An aspartate in a loop of the target, a KTSC domain-containing protein from a Verrucomicrobiota bacterium, meets both chains of the starting antibody Fv. Beside it, a helix presents aromatic side chains, a threonine and a lysine to the heavy chain.

Target sequence: MNMYAHPVKLAAVDAEMFESVGYVDGSRSLFIKFRNAPALCFEKVPRFRYQGLLAAPRKDAYYKTFIKDQFIAKAVEFPAAG

Starting Fv: VH: QVQLVQSGAEVKKPGSSVKVSCKASGGDYDYYFISWVRQAPGQGLEWMGWIIIGDGSTNYAQKFQGRVIITADESSNTAYMELNSLKSEDTAVYYCAKKPPDDDNDPFSSGSSIFGIWGQGTMVTVSS VL: DIVLTQTPLSLPVSLGDQASISCRSSQSLQSRYLLERIHWYLQKPGQSPKLLIYKLSNRASGVPDRFSGSGSGTDFTLKISRVEAEDLGVYFCSQSQIGNRTTFGAGTKLELK

Co-folded model of the target and the binder:
């Protein structure tokens, strides 16, 4: 069973803590790929929080305020080369 | 550094409502996360709910759901707590408190509600 | 929501004593993420509460090193190695949950014998 395969498109972002984010509407899952930590999948995230994260001028502050402690998260790995 | 200044003491009759203000000043933060906590005379602390100024998102303690309305005015950086259908047991000091900025870049470290800055408190007395 | 039970409710001391205050959670806090949700406050008479210990064991700015916090599972402890007059007041533990929901213990009054 491949527990790492997620049908999510990651968008690159300009942030200190993370390099890319993605969202899956069907499961309401927010994926964040951090620069120096394991990737996380946040559960039951409204789409407007994903949209807000993309639009925020300081994305690290948005994450810490609206995402980090607001939703249950689990570590995930993405299929990767190498 | 942030300061939280609250509105003055109030005396209310049962069945009425009260609206307490909490003005945040100082500091340069993108978001102000304001919680409301009350303390009846001689009693402990009781969390009522929070709001994020600028976004308007709220969360309420189950005990107060349906009776408390927390709002904010972003232009004045002020949060408001309105408690309806007042009873004598609502006599308390009402505090606003702010979570400090999360300066830890560890995504697994909790930045959860840490009340580092408190307002001076607002005494609300409910009596006939 | 989580219930926090503090013991004792009143702790009479002499200055210079060691003091220990207990906080028990109705829900186990076994992961690092969950353990970092325990905080302690001190409220002196006529004042607003002040943050004392955050994320289980970290002292807030200006808090002397005679204060320490520890614990695991459901049991958490605040210790004062040598009580001074400025330490008198009511101590509250708190726990935050997902959604930044917060619960406080009932408080422990540290007072002179």
């Amino acid at each position: 069973m491949n527990m790492y395969a997620h049908p999510v498109k990651l968008a690159a972002v300009d942030a200190e803590m993370f390099e890319s984010v993605g969202y899956v509407d069907g499961s309401r899952s927010l994926f964040i790929k951090f620069r120096n930590a394991p990737a996380l999948c946040f559960e039951k995230v409204p789409r407007f929080r994903y949209q807000g994260l993309l639009a925020a001028p300081r994305k690290d502050a948005y994450y810490k305020t609206f995402i980090k402690d607001q939703f249950i998260a689990k570590a995930v790995e993405f299929p990767a080369a190498g | 550094q942030v300061q939280l200044v609250q509105s003055g003491a109030e005396v209310k009759k049962p069945g009425s409502s009260v609206k307490v203000s909490c003005k945040a000043s100082g500091g340069d933060y993108d978001y102000y996360f304001i919680s409301w906590v009350r303390q009846a005379p001689g009693q402990g602390l009781e969390w009522m709910g929070w709001i994020i100024i600028g976004d308007g998102s709220t969360n309420y303690a189950q005990k107060f759901q349906g009776r408390v309305i927390i709002t904010a005015d972003e232009s004045s950086n002020t949060a408001y707590m309105e408690l309806n259908s007042l009873k004598s047991e609502d006599t308390a000091v009402y505090y606003c408190a702010k979570k400090p900025p999360d300066d830890d870049n560890d995504p697994f470290s909790s930045g959860s509600s840490i009340f580092g800055i408190w307002g001076q408190g607002t005494m609300v007395t409910v009596s006939s | 929501d989580i219930v926090l039970t503090q013991t004792p409710l009143s702790l009479p001391v002499s200055l210079g004593d060691q003091a220990s205050i207990s906080c028990r959670s109705s829900q186990s806090l076994q992961s690092r993420y969950l353990l970092e949700r325990i905080h302690w406050y001190l409220q002196k008479p006529g004042q607003s509460p002040k943050l004392l210990i955050y994320k289980l064991s970290n002292r807030a700015s200006g808090v002397p090193d005679r204060f320490s916090g520890s614990g695991s599972g459901t049991d958490f402890t605040l210790k004062i190695s040598r009580v001074e007059a400025e330490d008198l007041g009511v101590y509250f533990c708190s726990q935050s949950q997902i959604g930044n929901r917060t619960t406080f213990g009932a408080g422990t009054k540290l007072e002179l014998k």

All structures and changes in binding described here are computed, and none has been confirmed by measurement. Numbering runs sequentially along each chain. Each mutant is made from the template, the best design so far.

## Mutant 1: CDR-H2 and CDR-L3

The heavy-chain mutations are D to S at position 55 and S to W at 57, both polar partners of target R49. Light-chain I to N at 98 replaces a residue resting on target F71 and I72. As a result, predicted affinity decreases sharply. No reliable pose emerges, but losing a salt bridge and a hydrophobic contact is a plausible cause.

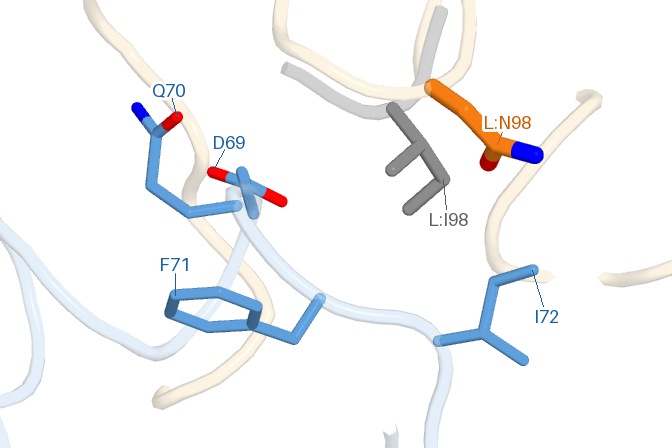
Light-chain I to N at 98, overlaid on the template's pose near target F71 and I72, with the old side chain gray, the new orange and the target blue. These views use one predicted model apiece and draw its polar contacts as dashes; the description keeps to bonds found in a majority of the models.

## Mutant 2: heavy-chain 31 and 52

Heavy-chain Y31 lies across target A61, Y62, T65 and F66, and heavy-chain I52 shares the last two. If you change Y to V at position 31 and I to G at 52, predicted binding goes down steeply. Valine reaches only T65 and F66, and glycine just grazes F66, suggesting that too little of the helix is covered.

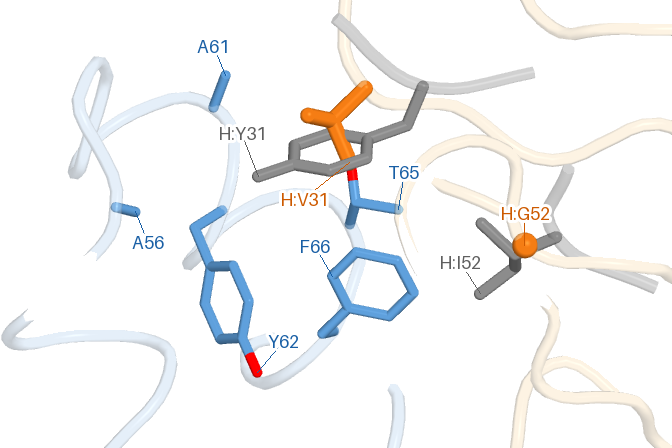
Heavy-chain Y to V at 31 and I to G at 52, with target A61, Y62, T65 and F66.

## Mutant 3: CDR-H1, CDR-H2 and CDR-L1

Heavy-chain F33 skims target T65 and Q70, heavy-chain I52 covers T65 and F66, and light-chain R37 pairs with target D69. Consider F to L at position 33, I to R at 52 and R to Q at 37, which together greatly worsen modelled binding. The salt bridge disappears, and the new arginine sits near target R49, where repulsion is likely.

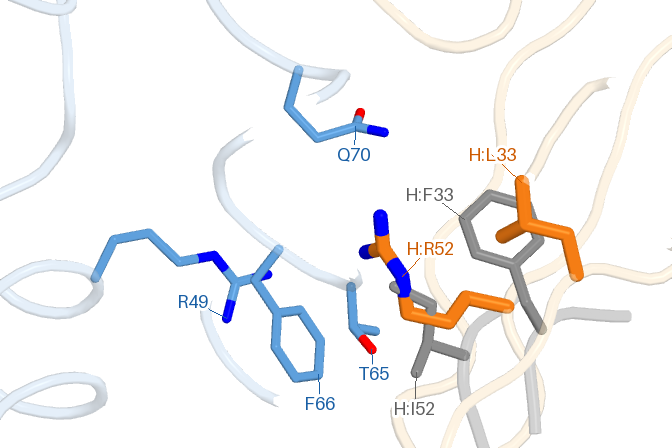
Heavy-chain I to R at 52 and F to L at 33, with target R49, T65, F66 and Q70.

## Mutant 4: heavy-chain 31, light-chain 97

Heavy-chain Y to M at position 31, on the target helix, accompanies light-chain Q to L at 97, at the edge of target D69. The prediction is that these render the binder far less potent than the template. Methionine keeps only target F66 and leucine has no lasting contact. A flexible chain seems a poor substitute for a broad ring.

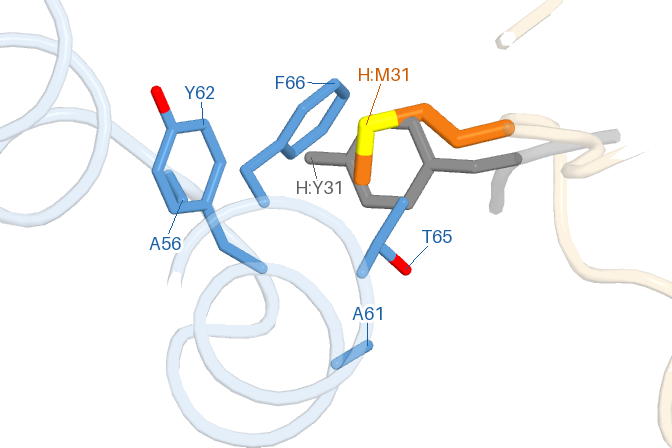
Heavy-chain Y to M at 31, with target A61, Y62, T65 and F66.

## Mutant 5: heavy-chain 107 and 112

Heavy-chain P107 nestles against target F34 and A37, while heavy-chain S112 has a backbone hydrogen bond with target D69. The mutations P to Y at position 107 and S to Y at 112 compromise predicted affinity. The tyrosines reach target M17 and T65, but heavy-chain D102 and N105 lose contacts, so the bulk may disturb the surrounding loop.

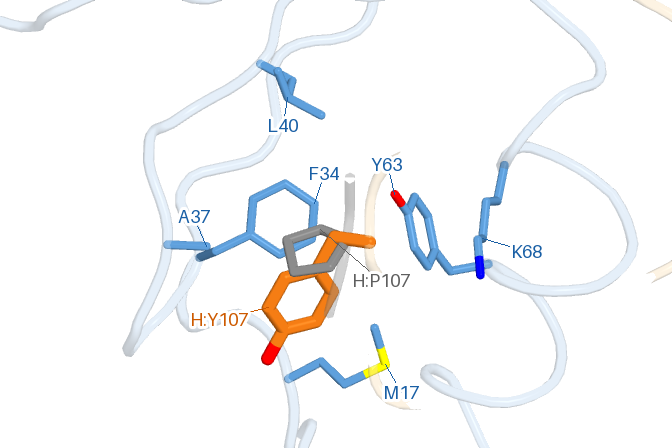
Heavy-chain P to Y at 107, with target M17, F34, A37 and Y63.

## Mutant 6: light-chain 97 and 99

Light-chain Q97 brushes target D69, and light-chain G99 hydrogen-bonds to it backbone to backbone. As a result of Q to L at position 97 and G to I at 99, computed affinity decreases greatly. The complex cannot be modelled with confidence; a branched side chain may prevent the close approach that glycine allows.

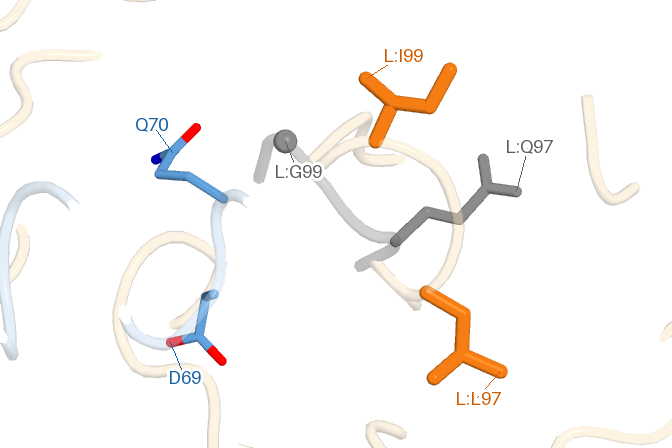
Light-chain G to I at 99 and Q to L at 97, overlaid on the template's pose near target D69 and Q70.

## Mutant 7: heavy-chain 31 and 106

Heavy-chain Y31 spans the helix, and heavy-chain D106 has a backbone hydrogen bond with target K68. If you change Y to F at position 31 and D to W at 106, predicted binding goes down. Tryptophan keeps the bond, but phenylalanine loses target A61 and Y62. The hydroxyl may help seat the ring.

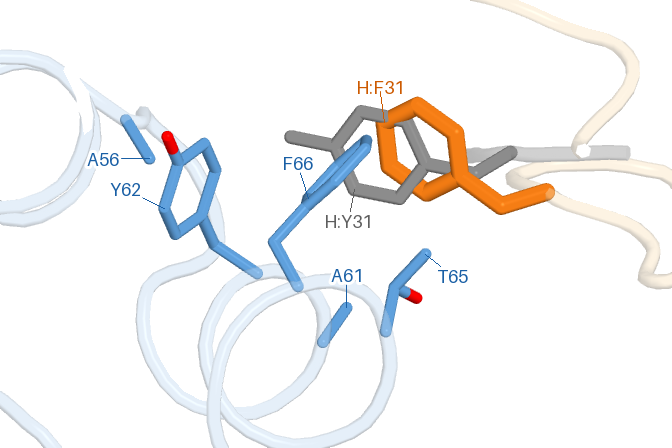
Heavy-chain Y to F at 31, with target A61, Y62, T65 and F66.

## Mutant 8: heavy-chain 33 and 103

Heavy-chain F33 makes glancing contact with target T65 and Q70, as heavy-chain D103 does with target K64. Consider F to S at position 33 and D to Y at 103, which worsen modelled binding severely. Neither replacement holds on to the target. The contacts do not explain so large a loss.

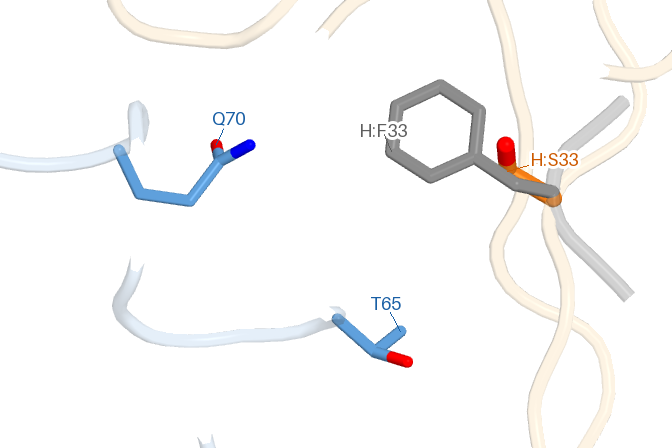
Heavy-chain F to S at 33, with target T65 and Q70.

## Mutant 9: heavy-chain 104, light-chain 97

Heavy-chain D to S at position 104 alters a residue grazing target K64 and K68, and light-chain Q to G at 97 alters one grazing target D69. These are expected to leave the binder about equally potent, and the template stays. Serine gains a backbone hydrogen bond with K64 while heavy-chain N105 loses its bond there, possibly an even trade.

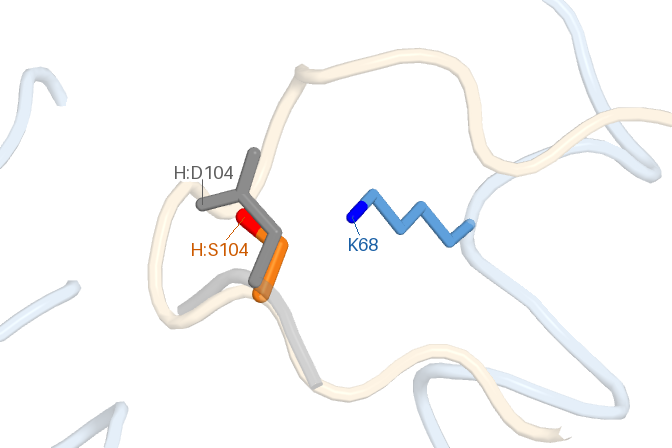
Heavy-chain D to S at 104, with target K68.

## Mutant 10: heavy-chain 52, 104 and 111

In the heavy chain, I52 rests on target T65 and F66, D104 skims target K64 and K68, and G111 has a backbone hydrogen bond with target D69. The mutations I to Y at position 52, D to Y at 104 and G to Q at 111 severely compromise predicted affinity. No dependable pose results, though three larger side chains suggest crowding.

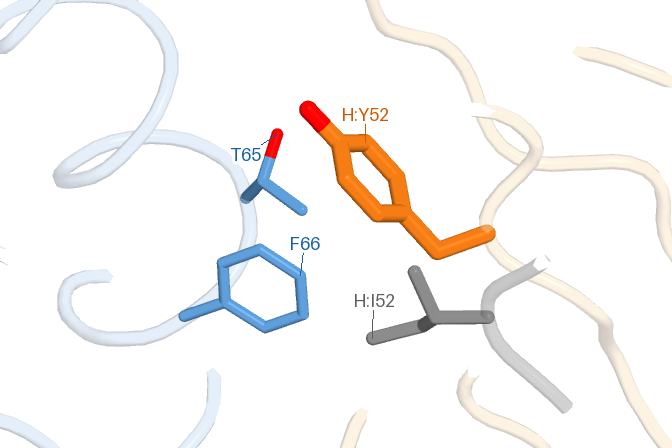
Heavy-chain I to Y at 52, with target T65 and F66.

## Mutant 11: heavy-chain 52, light-chain 100

Heavy-chain I to Y at position 52, over target T65 and F66, now accompanies light-chain N to Q at 100, which lightly touches target D69 and Q70. As a result, computed affinity decreases sharply. The pose is again uncertain. Since the light-chain change is conservative, a poorly fitting tyrosine is the likelier cause.

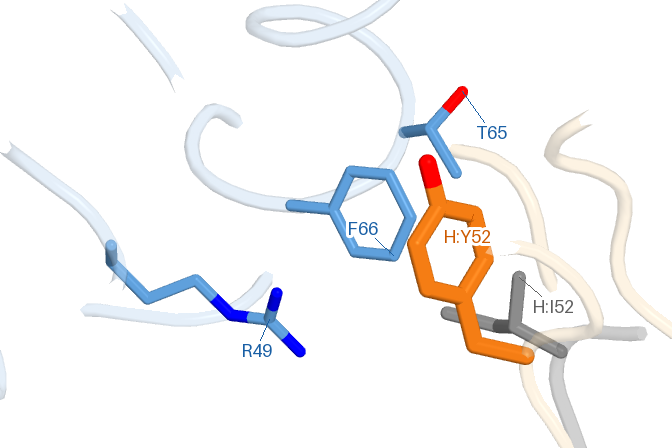
Heavy-chain I to Y at 52, overlaid on the template's pose near target R49, T65 and F66.

## Mutant 12: light-chain 33 and 99

Light-chain Y33 has no stable target contact, whereas light-chain G99 bonds to the backbone of target D69. If you change Y to G at position 33 and G to S at 99, predicted binding goes down steeply. That bond is lost, and heavy-chain W50 leaves target Q70. Even serine may be too large here, although removing the tyrosine could also unsettle CDR-L1.

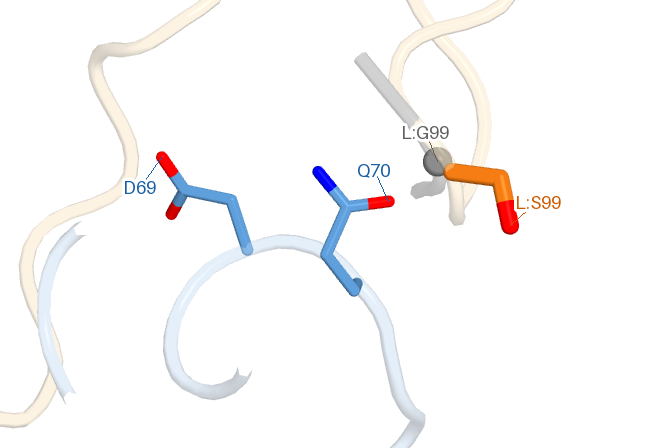
Light-chain G to S at 99, with target D69 and Q70.

## Mutant 13: heavy-chain 108 and 110

Heavy-chain F108 lies on target P38 and L40, and heavy-chain S110 brushes target D69. Consider F to W at position 108 and S to P at 110, which improve modelled binding and enter the template. Tryptophan touches target L40 and A75, and heavy-chain D103 gains a salt bridge with target K64 as heavy-chain D102 lets go of it. The larger ring, a loop stiffened by proline, or both may be responsible.

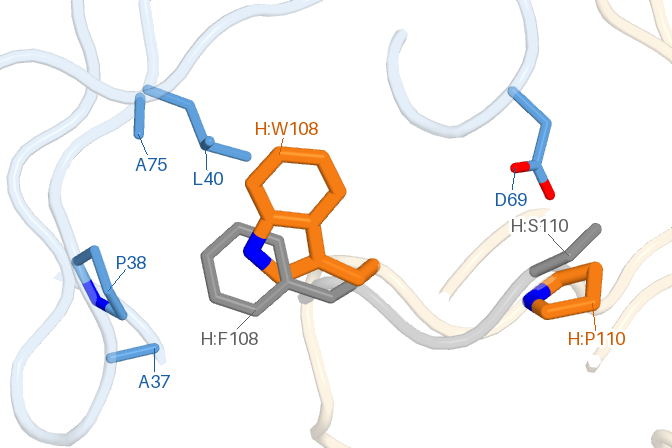
Heavy-chain F to W at 108 and S to P at 110, with target P38, L40, D69 and A75.

## Mutant 14: CDR-H1, CDR-H3 and CDR-L1

The heavy-chain mutations are Y to F at position 31, on the helix, and S to V at 109, which has a backbone hydrogen bond with target K68. Light-chain R to W at 37 replaces the partner of target D69. Together they are predicted to render the binder far less potent. Without a trustworthy pose, the missing salt bridge is only one candidate explanation.

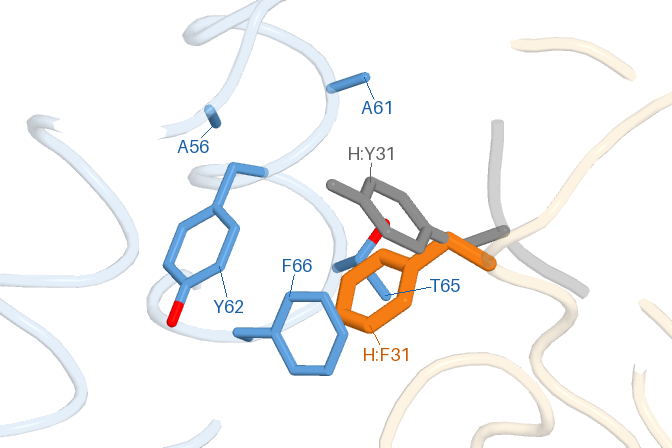
Heavy-chain Y to F at 31, overlaid on the template's pose near target A61, Y62, T65 and F66.

## Mutant 15: heavy-chain 108 and 112

Heavy-chain W108 covers target L40 and A75, while heavy-chain S112 now only skims target K64 and D69. The mutations W to F at position 108 and S to R at 112 greatly compromise predicted affinity. Phenylalanine returns to target P38 and L40, and arginine bonds to target T65, but the salt bridge to K64 goes. The smaller ring and a positive charge near the target's lysines may both contribute.

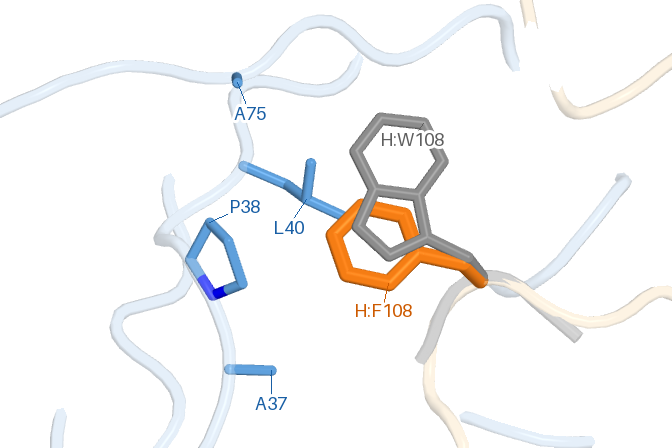
Heavy-chain W to F at 108, with target P38, L40 and A75.

## Mutant 16: heavy-chain 30, 52 and 107

In the heavy chain, D30 pairs with target R58, I52 covers target T65 and F66, and P107 fits against target F34, A37 and Y63. As a result of D to S at position 30, I to P at 52 and P to G at 107, computed affinity decreases sharply. The pose shifts, serine offers R58 a hydrogen bond in place of the salt bridge, and proline keeps only F66. Glycine gives up the packing at 107 and probably loosens CDR-H3.

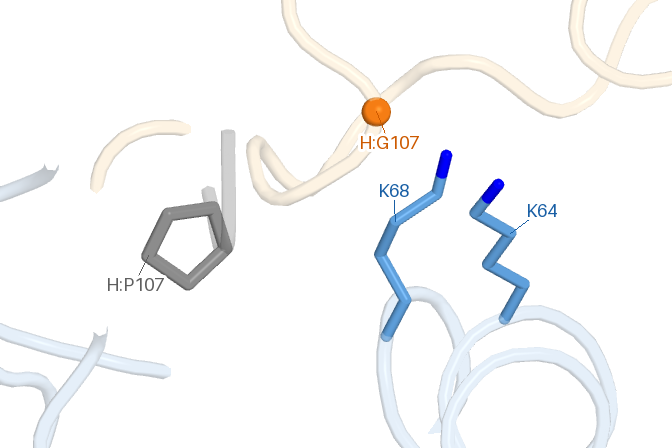
Heavy-chain P to G at 107, with the template overlaid on the new pose near target K64 and K68.

## Mutant 17: heavy-chain 99, 108 and 111

In the heavy chain, K99 has no lasting target contact, W108 covers target L40 and A75, and G111 has a backbone hydrogen bond with target D69. If you change K to R at position 99, W to Y at 108 and G to N at 111, predicted binding goes up, and all three are kept. Arginine lies against target T65 and hydrogen-bonds to it, tyrosine retains L40, and asparagine only grazes target K68 and D69. Arginine's longer reach is a plausible source of the gain, but no mutant isolates it.

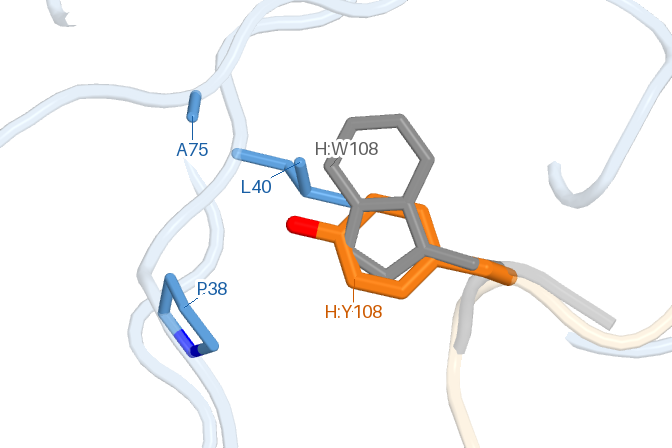
Heavy-chain W to Y at 108, with target P38, L40 and A75.

## What the predictions favor

Mutant 17 is the best design, predicted to bind far better than the start. It carries four heavy-chain changes, all in CDR-H3: K to R at position 99, F to Y at 108, S to P at 110 and G to N at 111.

Final Fv: VH: QVQLVQSGAEVKKPGSSVKVSCKASGGDYDYYFISWVRQAPGQGLEWMGWIIIGDGSTNYAQKFQGRVIITADESSNTAYMELNSLKSEDTAVYYCAKRPPDDDNDPYSPNSSIFGIWGQGTMVTVSS VL: DIVLTQTPLSLPVSLGDQASISCRSSQSLQSRYLLERIHWYLQKPGQSPKLLIYKLSNRASGVPDRFSGSGSGTDFTLKISRVEAEDLGVYFCSQSQIGNRTTFGAGTKLELK

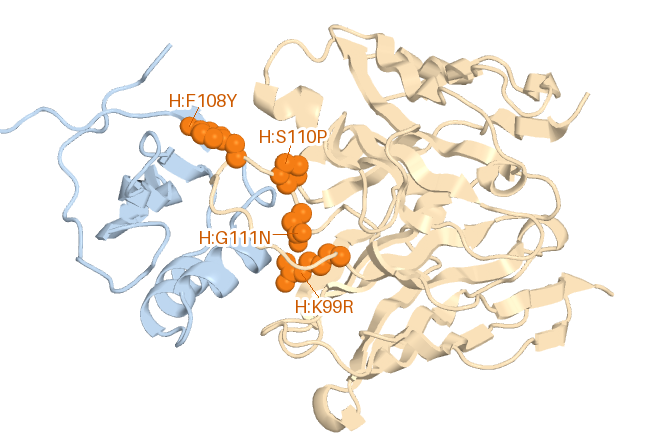
The final complex, with the target pale blue, the binder pale orange and side chains that differ from the start as orange spheres.

Every mutant combines mutations, so preferences at single positions are inferences. Along the target helix, the predictions favor heavy-chain tyrosine at 31 and isoleucine at 52, flanked by aspartates at 30 and 55 that pair with target R58 and R49. At target D69 they favor light-chain arginine at 37 for its charge and glycine at 99 for a close backbone approach, with hydrophobic light-chain I98 on target F71 and I72.

In CDR-H3 they favor proline at 107 against target F34, A37 and Y63, an aromatic ring at 108 on target L40, arginine at 99 reaching target T65, and possibly a stiffening proline at 110. They disfavor trimming heavy-chain Y31, shrinking, enlarging or charging heavy-chain I52, adding a side chain to light-chain G99, and removing the charged partners of target R49, R58 and D69. Heavy-chain F33 also appears worth keeping, despite its slight contact with the target.